The target was a nuclear transport factor 2 family protein from Paludibacterium sp.

Target sequence: MARQINGAVKVARAYFEAMANKDVAGVLALAAEQVTCDSPAGSLSGVQAYRGFHEGFARMLEKLTLQALFGDEERAVIVYRADTLPVKGGYVTEHLTVRAGKIVADQFIYDAAPYAAYLAALPQR

Starting minibinder sequence: SELSSTEKAQVVKKVVKYFAEYEKRNPGAGFLKKLREQIPVMKDILKKKGDEDAKEAIKILDKL

The two are predicted to dock like this:
């Protein structure tokens, strides 16, 4: 299968727009079934775990602001600020690896502690 | 794309500074180490562009 010029750039733009619009289905449409996700909160494998991560993020999300995007045919790095219920204006970076138009790996860098504290403070049953 | 390569590198510099301040308060978090592992990816992408603006951006990233 031939690679598209700047294919990962196009995927990363669509991914960021979907995430910013809380369109989790749109995010998953760009992800491979066996996508891996590495983050300060832990490592996840498979599109169902990736869905759960993004659903949780979407519930807390107020606004994303794109700061920079680097990319070529197979790799992208996205830098943005996130305004969320627990964190305002925090920097997040994501290194995306793309194959055949799908995200196969996603590495997040962000401060996970305030998110964990927020979730722990929610009412329990 | 709207930001030049140099402008993108200045954003990365801000992010490095942000996590450096964070690690003063939270020693051992390891975010700078992980971010610095992403910088070579950015530099490889810029090397493929190869124009003068990309070369200047690489010089900025080399200092981080």
């Amino acid at each position: 299968m031939a690679r598209q010029i700047n294919g990962a750039v196009k995927v990363a733009r669509a991914y960021f727009e979907a995430m910013a619009n809380k369109d989790v289905a749109g995010v998953l449409a760009l992800a491979a079934e066996q996508v891996t996700c590495d983050s300060p909160a832990g490592s996840l494998s498979g599109v169902q775990a990736y869905r759960g991560f993004h659903e949780g993020f979407a519930r807390m999300l107020e606004k994303l602001t794109l700061q920079a995007l680097f990319g070529d045919e197979e790799r992208a790095v996205i830098v943005y600020r996130a305004d969320t219920l627990p964190v305002k204006g925090g920097y997040v970076t994501e290194h995306l690896t793309v194959r055949a138009g799908k995200i196969v790996a996603d590495q997040f860098i962000y401060d996970a502690a305030p998110y964990a504290a927020y979730l722990a403070a929610l009412p329990q049953r | 794309s709207e930001l030049s390569s140099t402008e993108k590198a200045q954003v990365v510099k801000k992010v490095v500074k942000y996590f450096a301040e964070y690690e003063k308060r939270n020693p051992g978090a390891g975010f700078l180490k992980k971010l610095r592992e992403q910088i070579p990816v950015m530099k490889d992408i810029l090397k493929k562009k190869g124009d003068e603006d990309a070369k200047e951006a690489i010089k900025i990233l080399d200092k981080l």

All structures and binding effects described here were predicted by computation, and none was measured.

Round 1 introduced A9E and I45V into the starting design, the first parent sequence, and was predicted to diminish binding greatly. Binder position 9, in helix 1, only grazed target Phe70 with either residue. In helix 2, Ile45 had rested against target Phe70, Gly71 and Asp72, but the shorter valine missed Phe70, as did neighboring binder Leu46. Reduced coverage of this ring was a plausible cost, although the mutations were not tested separately.

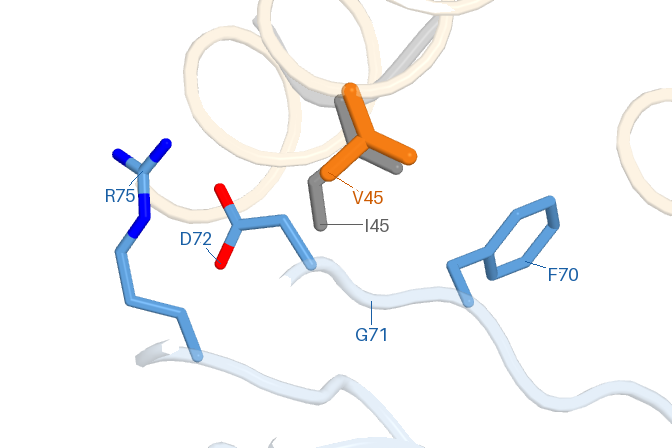
I45V is shown near target Phe70, Gly71, Asp72 and Arg75, with the old side chain gray, the new one orange and target residues blue. The close-ups each come from a single predicted structure, whose polar contacts are dashed; the text goes by what most predictions agree on, which may be fewer bonds.

Round 2 combined K14I and D44L, and predicted binding fell sharply. Binder position 14 remained at the fringe of target Tyr91. Leucine at position 44 abolished the aspartate's salt bridge to target Arg75 and offered no stable contact in return, while binder Gln38 lost its hydrogen bond to target Thr93. The missing charge pair may have mattered, but so may the loss of Lys14.

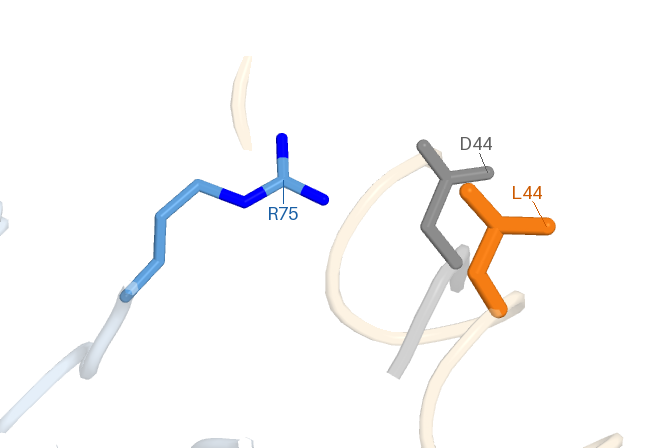
D44L is shown beside target Arg75.

In round 3, K8F and L35K were predicted to diminish binding severely. Binder Lys8 had lain along target Ala68, Leu69 and Phe70, hydrogen bonding to the Leu69 backbone. Phenylalanine reached target Val77 but could not supply that bond. In helix 2, the new Lys35 bonded to target Thr93 as binder Gln38 ceased to, and in helix 1, Val12 left target Phe70. The new interactions apparently repaid little of what was lost.

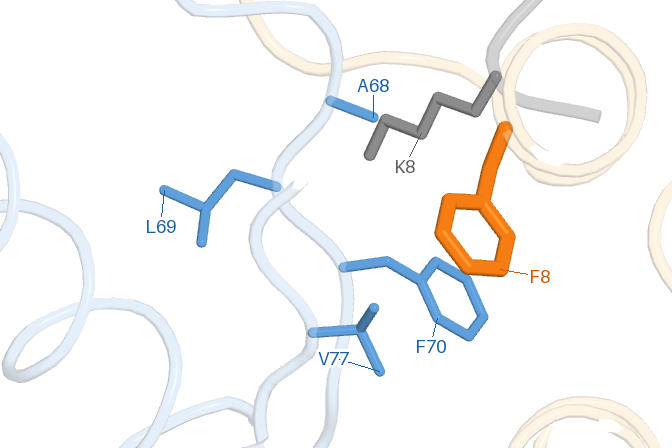
K8F is shown with target Ala68, Leu69, Phe70 and Val77.

Round 4 tested V15M alone, which diminished computed binding. This helix 1 valine had touched target Tyr91, and methionine extended to Val79 and Thr93 as well. Although binder Arg25 gained a salt bridge to target Asp111, binder Lys8, Phe31 and Gln38 each gave up some packing. The longer side chain may have unsettled the fit elsewhere.

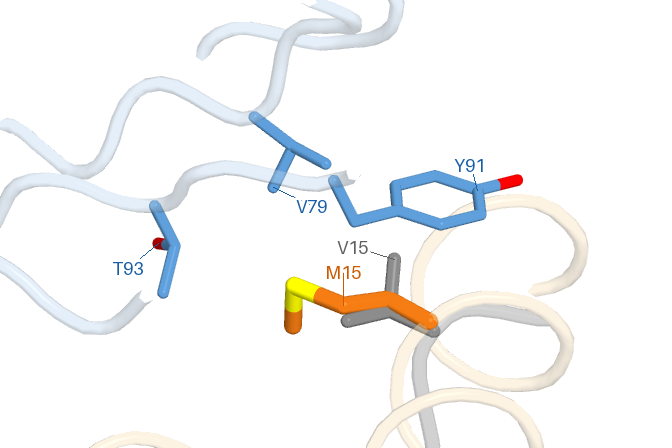
V15M is shown against target Val79, Tyr91 and Thr93.

The round 5 mutation, Q38F, left predicted binding about the same. Binder Gln38 had hydrogen bonded to target Thr93 and Gln107 while touching His95 and Ile109. Phenylalanine lay against the same residues without the bonds, suggesting that packing could substitute for polar interactions here. The parent sequence was retained.

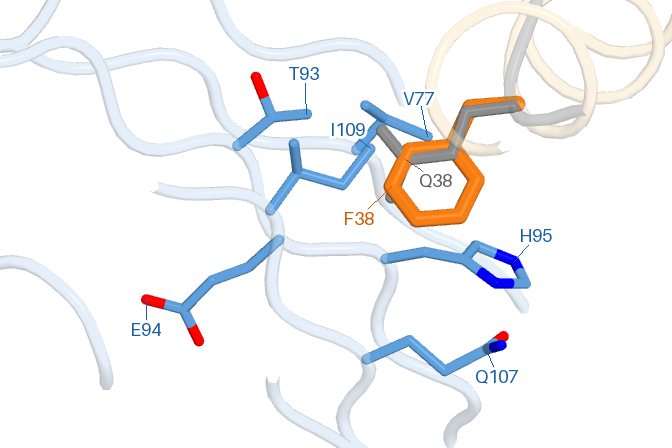
Q38F is shown among target Thr93, His95, Gln107 and Ile109.

Round 6 paired K34R with I45F and was predicted to diminish binding. Binder position 34 kept its contact with target Ile109. Phe45 preserved the isoleucine's contacts and added target Arg75 and Ala76, but binder Gln38 lost its hydrogen bond to target Gln107. Wider contact thus did not ensure a better design, though either mutation could have been responsible.

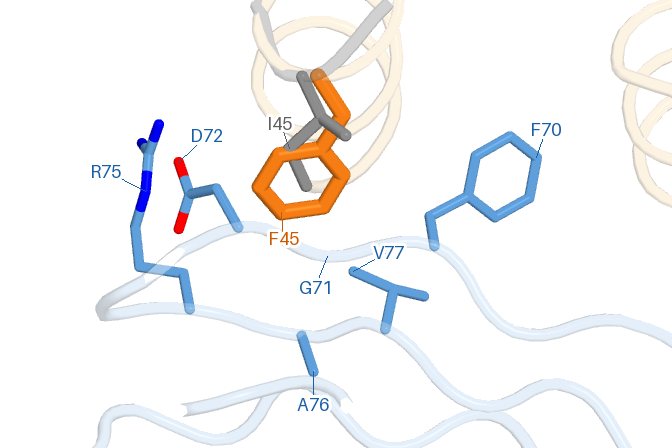
I45F is shown with target Phe70, Gly71, Asp72, Arg75 and Ala76.

In round 7, K14V greatly diminished predicted binding. Binder Lys14 had only brushed target Tyr91, yet the variant could not be placed reliably on the target. The contacts did not explain this. Valine, like the isoleucine of round 2, is uncharged and branched near the backbone, so both may have suited helix 1 less well than lysine.

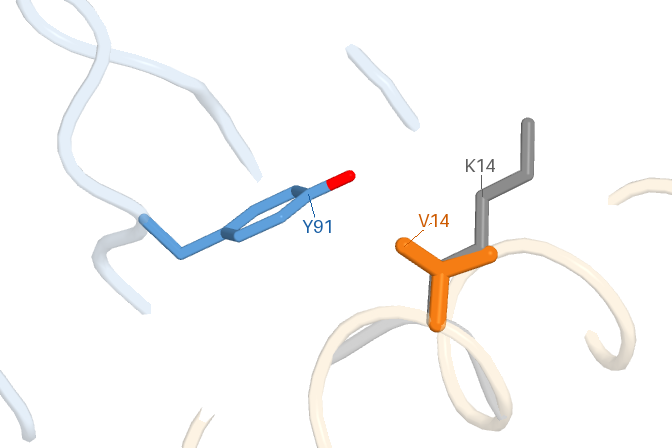
K14V is shown near target Tyr91, with the variant overlaid on the parent's pose.

Round 8 brought together V12I and I45V, which were predicted to diminish binding. Binder residue 12 still touched target Phe70, whereas Val45 again fell short of it, and binder Lys8 lost packing against target Leu69. The recurrence pointed toward a need for reach at position 45, without isolating that effect.

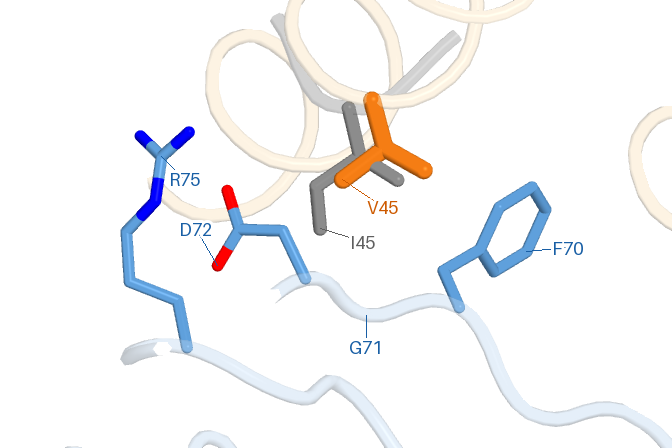
I45V is shown beside target Phe70, Gly71, Asp72 and Arg75.

Round 9 combined G28E and F31Y and was predicted to boost binding. Binder position 28, in a loop, had no lasting target contact before or after. In helix 2, Tyr31 kept the phenylalanine's contacts with target Pro40, Tyr110 and Asp111 but lost Ile109. These contacts did not account for the gain; replacing a flexible glycine might have steadied the loop. Both mutations entered the parent sequence.

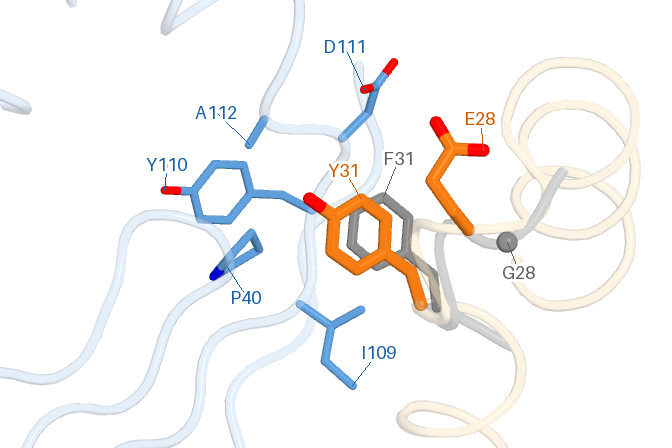
F31Y and G28E are shown with target Pro40, Ile109, Tyr110 and Asp111.

In round 10, K48R made no appreciable difference to predicted binding and was not kept. Like the binder's lysine, arginine formed salt bridges with target Asp72 and Glu73 while lying near the similarly charged Arg75. Either positive side chain seemed adequate for this acidic loop.

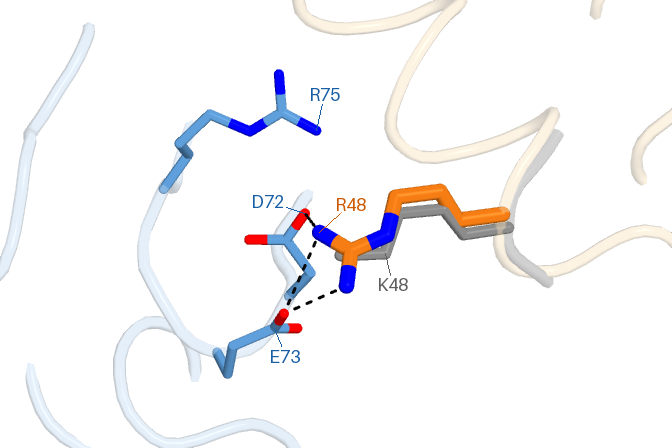
K48R is shown near target Asp72, Glu73 and Arg75.

Round 11 introduced F19L and I45N, and computed binding dropped steeply. Binder Phe19 had covered target Ile109 and Tyr110, and Ile45 had met the stretch from Phe70 to Asp72. The variant had no dependable placement, so its contacts were unknown. Shrinking one hydrophobic side chain and making another polar could have loosened both helices' hold.

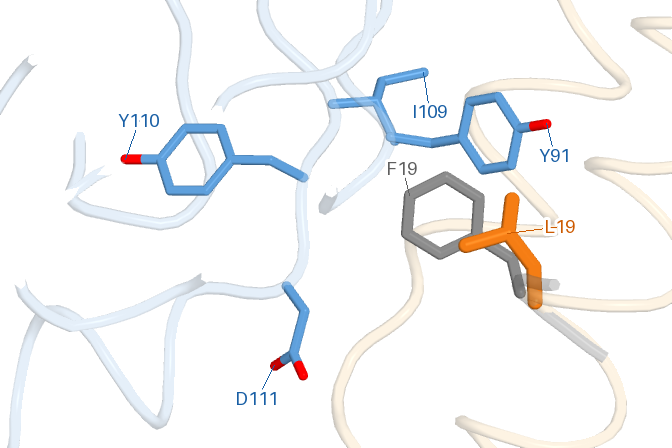
F19L is shown near target Tyr91, Ile109, Tyr110 and Asp111, with the variant overlaid on the parent's pose.

The round 12 mutations, Y31K and K48G, were predicted to diminish binding. Binder Lys31 still touched target Pro40 and Tyr110, exchanging Asp111 for Ile109. Gly48 gave up the salt bridges to target Asp72 and Glu73. That loss, glycine's tendency to destabilize helices and the removal of the ring at position 31 were all possible causes.

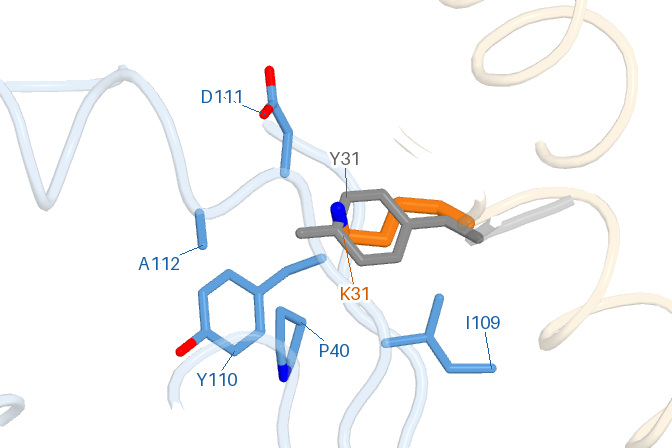
Y31K is shown with target Pro40, Ile109, Tyr110 and Asp111.

Round 13 tested Y22R with M42F, and predicted binding was essentially unchanged. Binder Arg22 replaced the tyrosine's hydrogen bond to target Asp111 with a salt bridge, while Phe42 met target Phe70 and Val77 as methionine had. Small gains elsewhere may have been offset by losses, including binder Leu46 leaving Phe70. Neither mutation was carried forward.

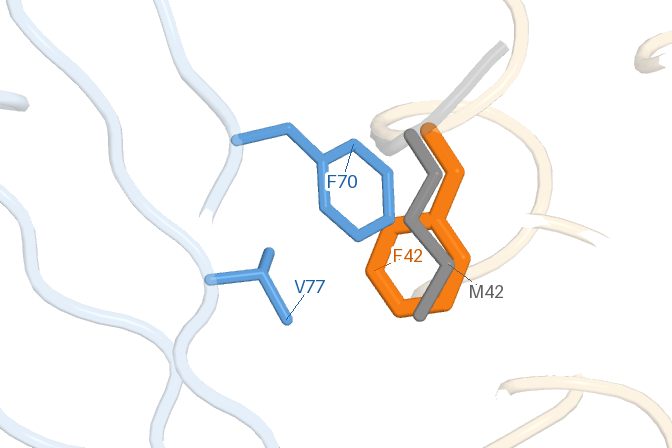
M42F is shown against target Phe70 and Val77.

In round 14, Y22L and V41D were predicted to boost binding. Binder Leu22 stayed against target Asp111 without the tyrosine's hydrogen bond. In helix 2, Val41 had simply leaned on target Arg75, whereas aspartate added a salt bridge to it and both touched and hydrogen bonded to target His95. Matching an acid to this basic, polar patch was the likelier explanation, though V41D was never tested alone. Both mutations joined the parent sequence.

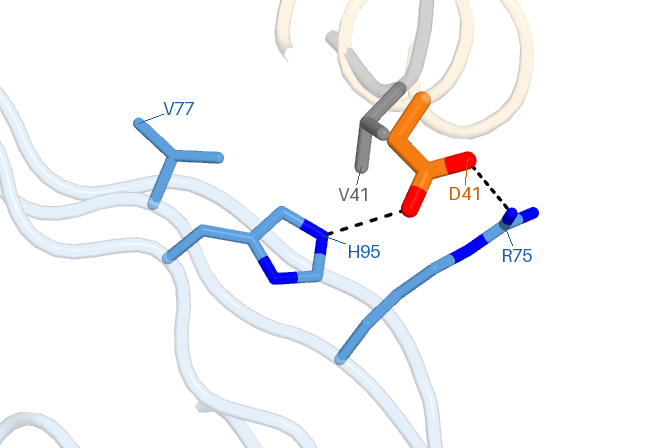
V41D is shown with target Arg75, Val77 and His95.

Round 15 paired V15S with K34N, leaving modelled binding roughly level. The smaller, polar binder residues still touched target Tyr91 and Ile109, respectively. Binder Tyr31 gained a hydrogen bond to target Asp111 as binder Gln38 lost its bond to Thr93, perhaps an even exchange. The parent sequence stood.

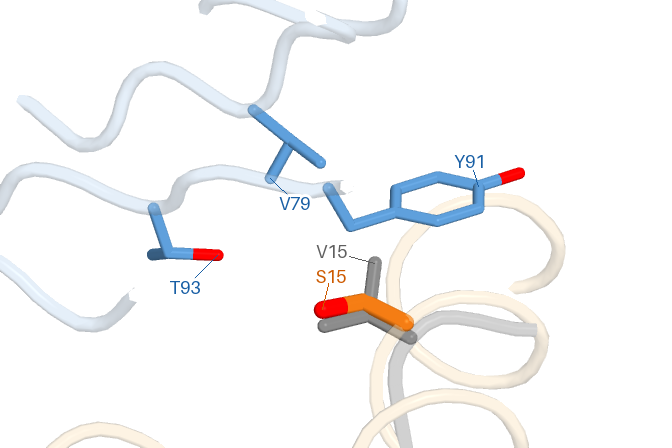
V15S is shown near target Val79, Tyr91 and Thr93.

In round 16, L22V and D41E had little net effect on predicted binding and were set aside. Binder Val22 still contacted target Asp111, and Glu41 reproduced the aspartate's interactions with target Arg75 and His95. The acidic group therefore seemed more important than the length of its side chain.

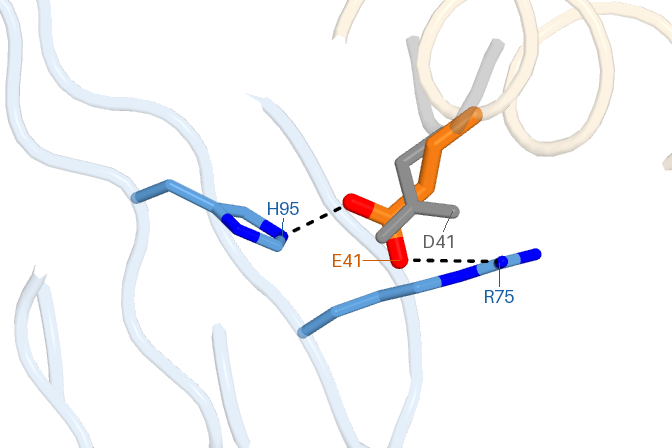
D41E is shown beside target Arg75 and His95.

Round 17 tested P40A alone, which was predicted to boost binding. Neither residue at binder position 40 made a persistent target contact. Proline lacks the backbone hydrogen needed for helical hydrogen bonding, so alanine probably allowed a more regular helix 2. Elsewhere, binder Lys8, Phe19 and Gln38 gained interactions with target Leu69, Tyr91 and Gln107, respectively, while binder Leu3, Val11 and Tyr31 lost some packing. The mutation was kept.

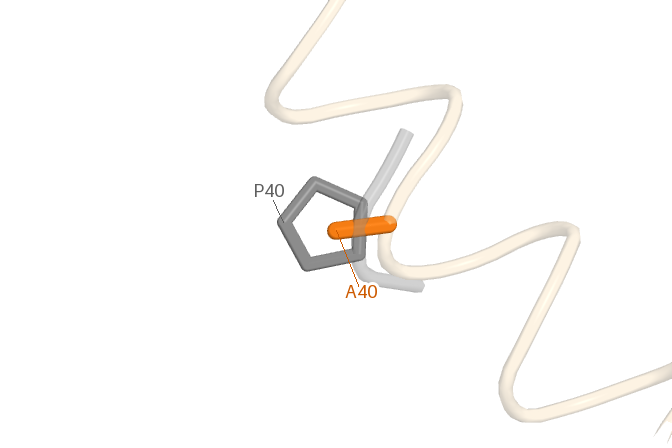
P40A is shown in the binder, with no target residue near enough to draw.

The best design came from round 17 and carried Y22L, G28E, F31Y, P40A and V41D. Together they were predicted to boost binding greatly over the start.

Final sequence: SELSSTEKAQVVKKVVKYFAELEKRNPEAGYLKKLREQIADMKDILKKKGDEDAKEAIKILDKL

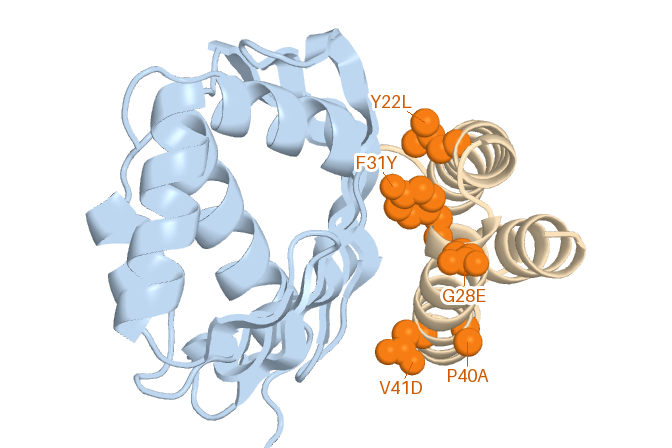
The final complex is shown with the target pale blue, the binder pale orange and side chains that differ from the start as orange spheres.

For this target, the predictions favored hydrophobic coverage of the strands, bordered by matched charges. Binder Val12, Met42, Ile45 and Leu46 gathered around target Phe70, while binder Val15, Tyr18 and Phe19 covered target Tyr91, with Phe19 also reaching Ile109 and Tyr110. The preferred polar arrangement placed binder Lys8 at the target Leu69 backbone, acids at binder positions 41 and 44 beside target Arg75, and lysine or arginine at position 48 beside target Asp72 and Glu73. Binder position 38 accepted glutamine or phenylalanine, and position 22 tolerated varied side chains. Glu28 and Tyr31 were favored as a pair, although neither held a steady target contact in the final model.

The predictions also favored alanine over proline at binder position 40, and avoiding valine at 14 and methionine at 15. With less certainty, because the mutations came in pairs, they favored keeping Lys8, Phe19 and Ile45 and preserving the charges at positions 44 and 48.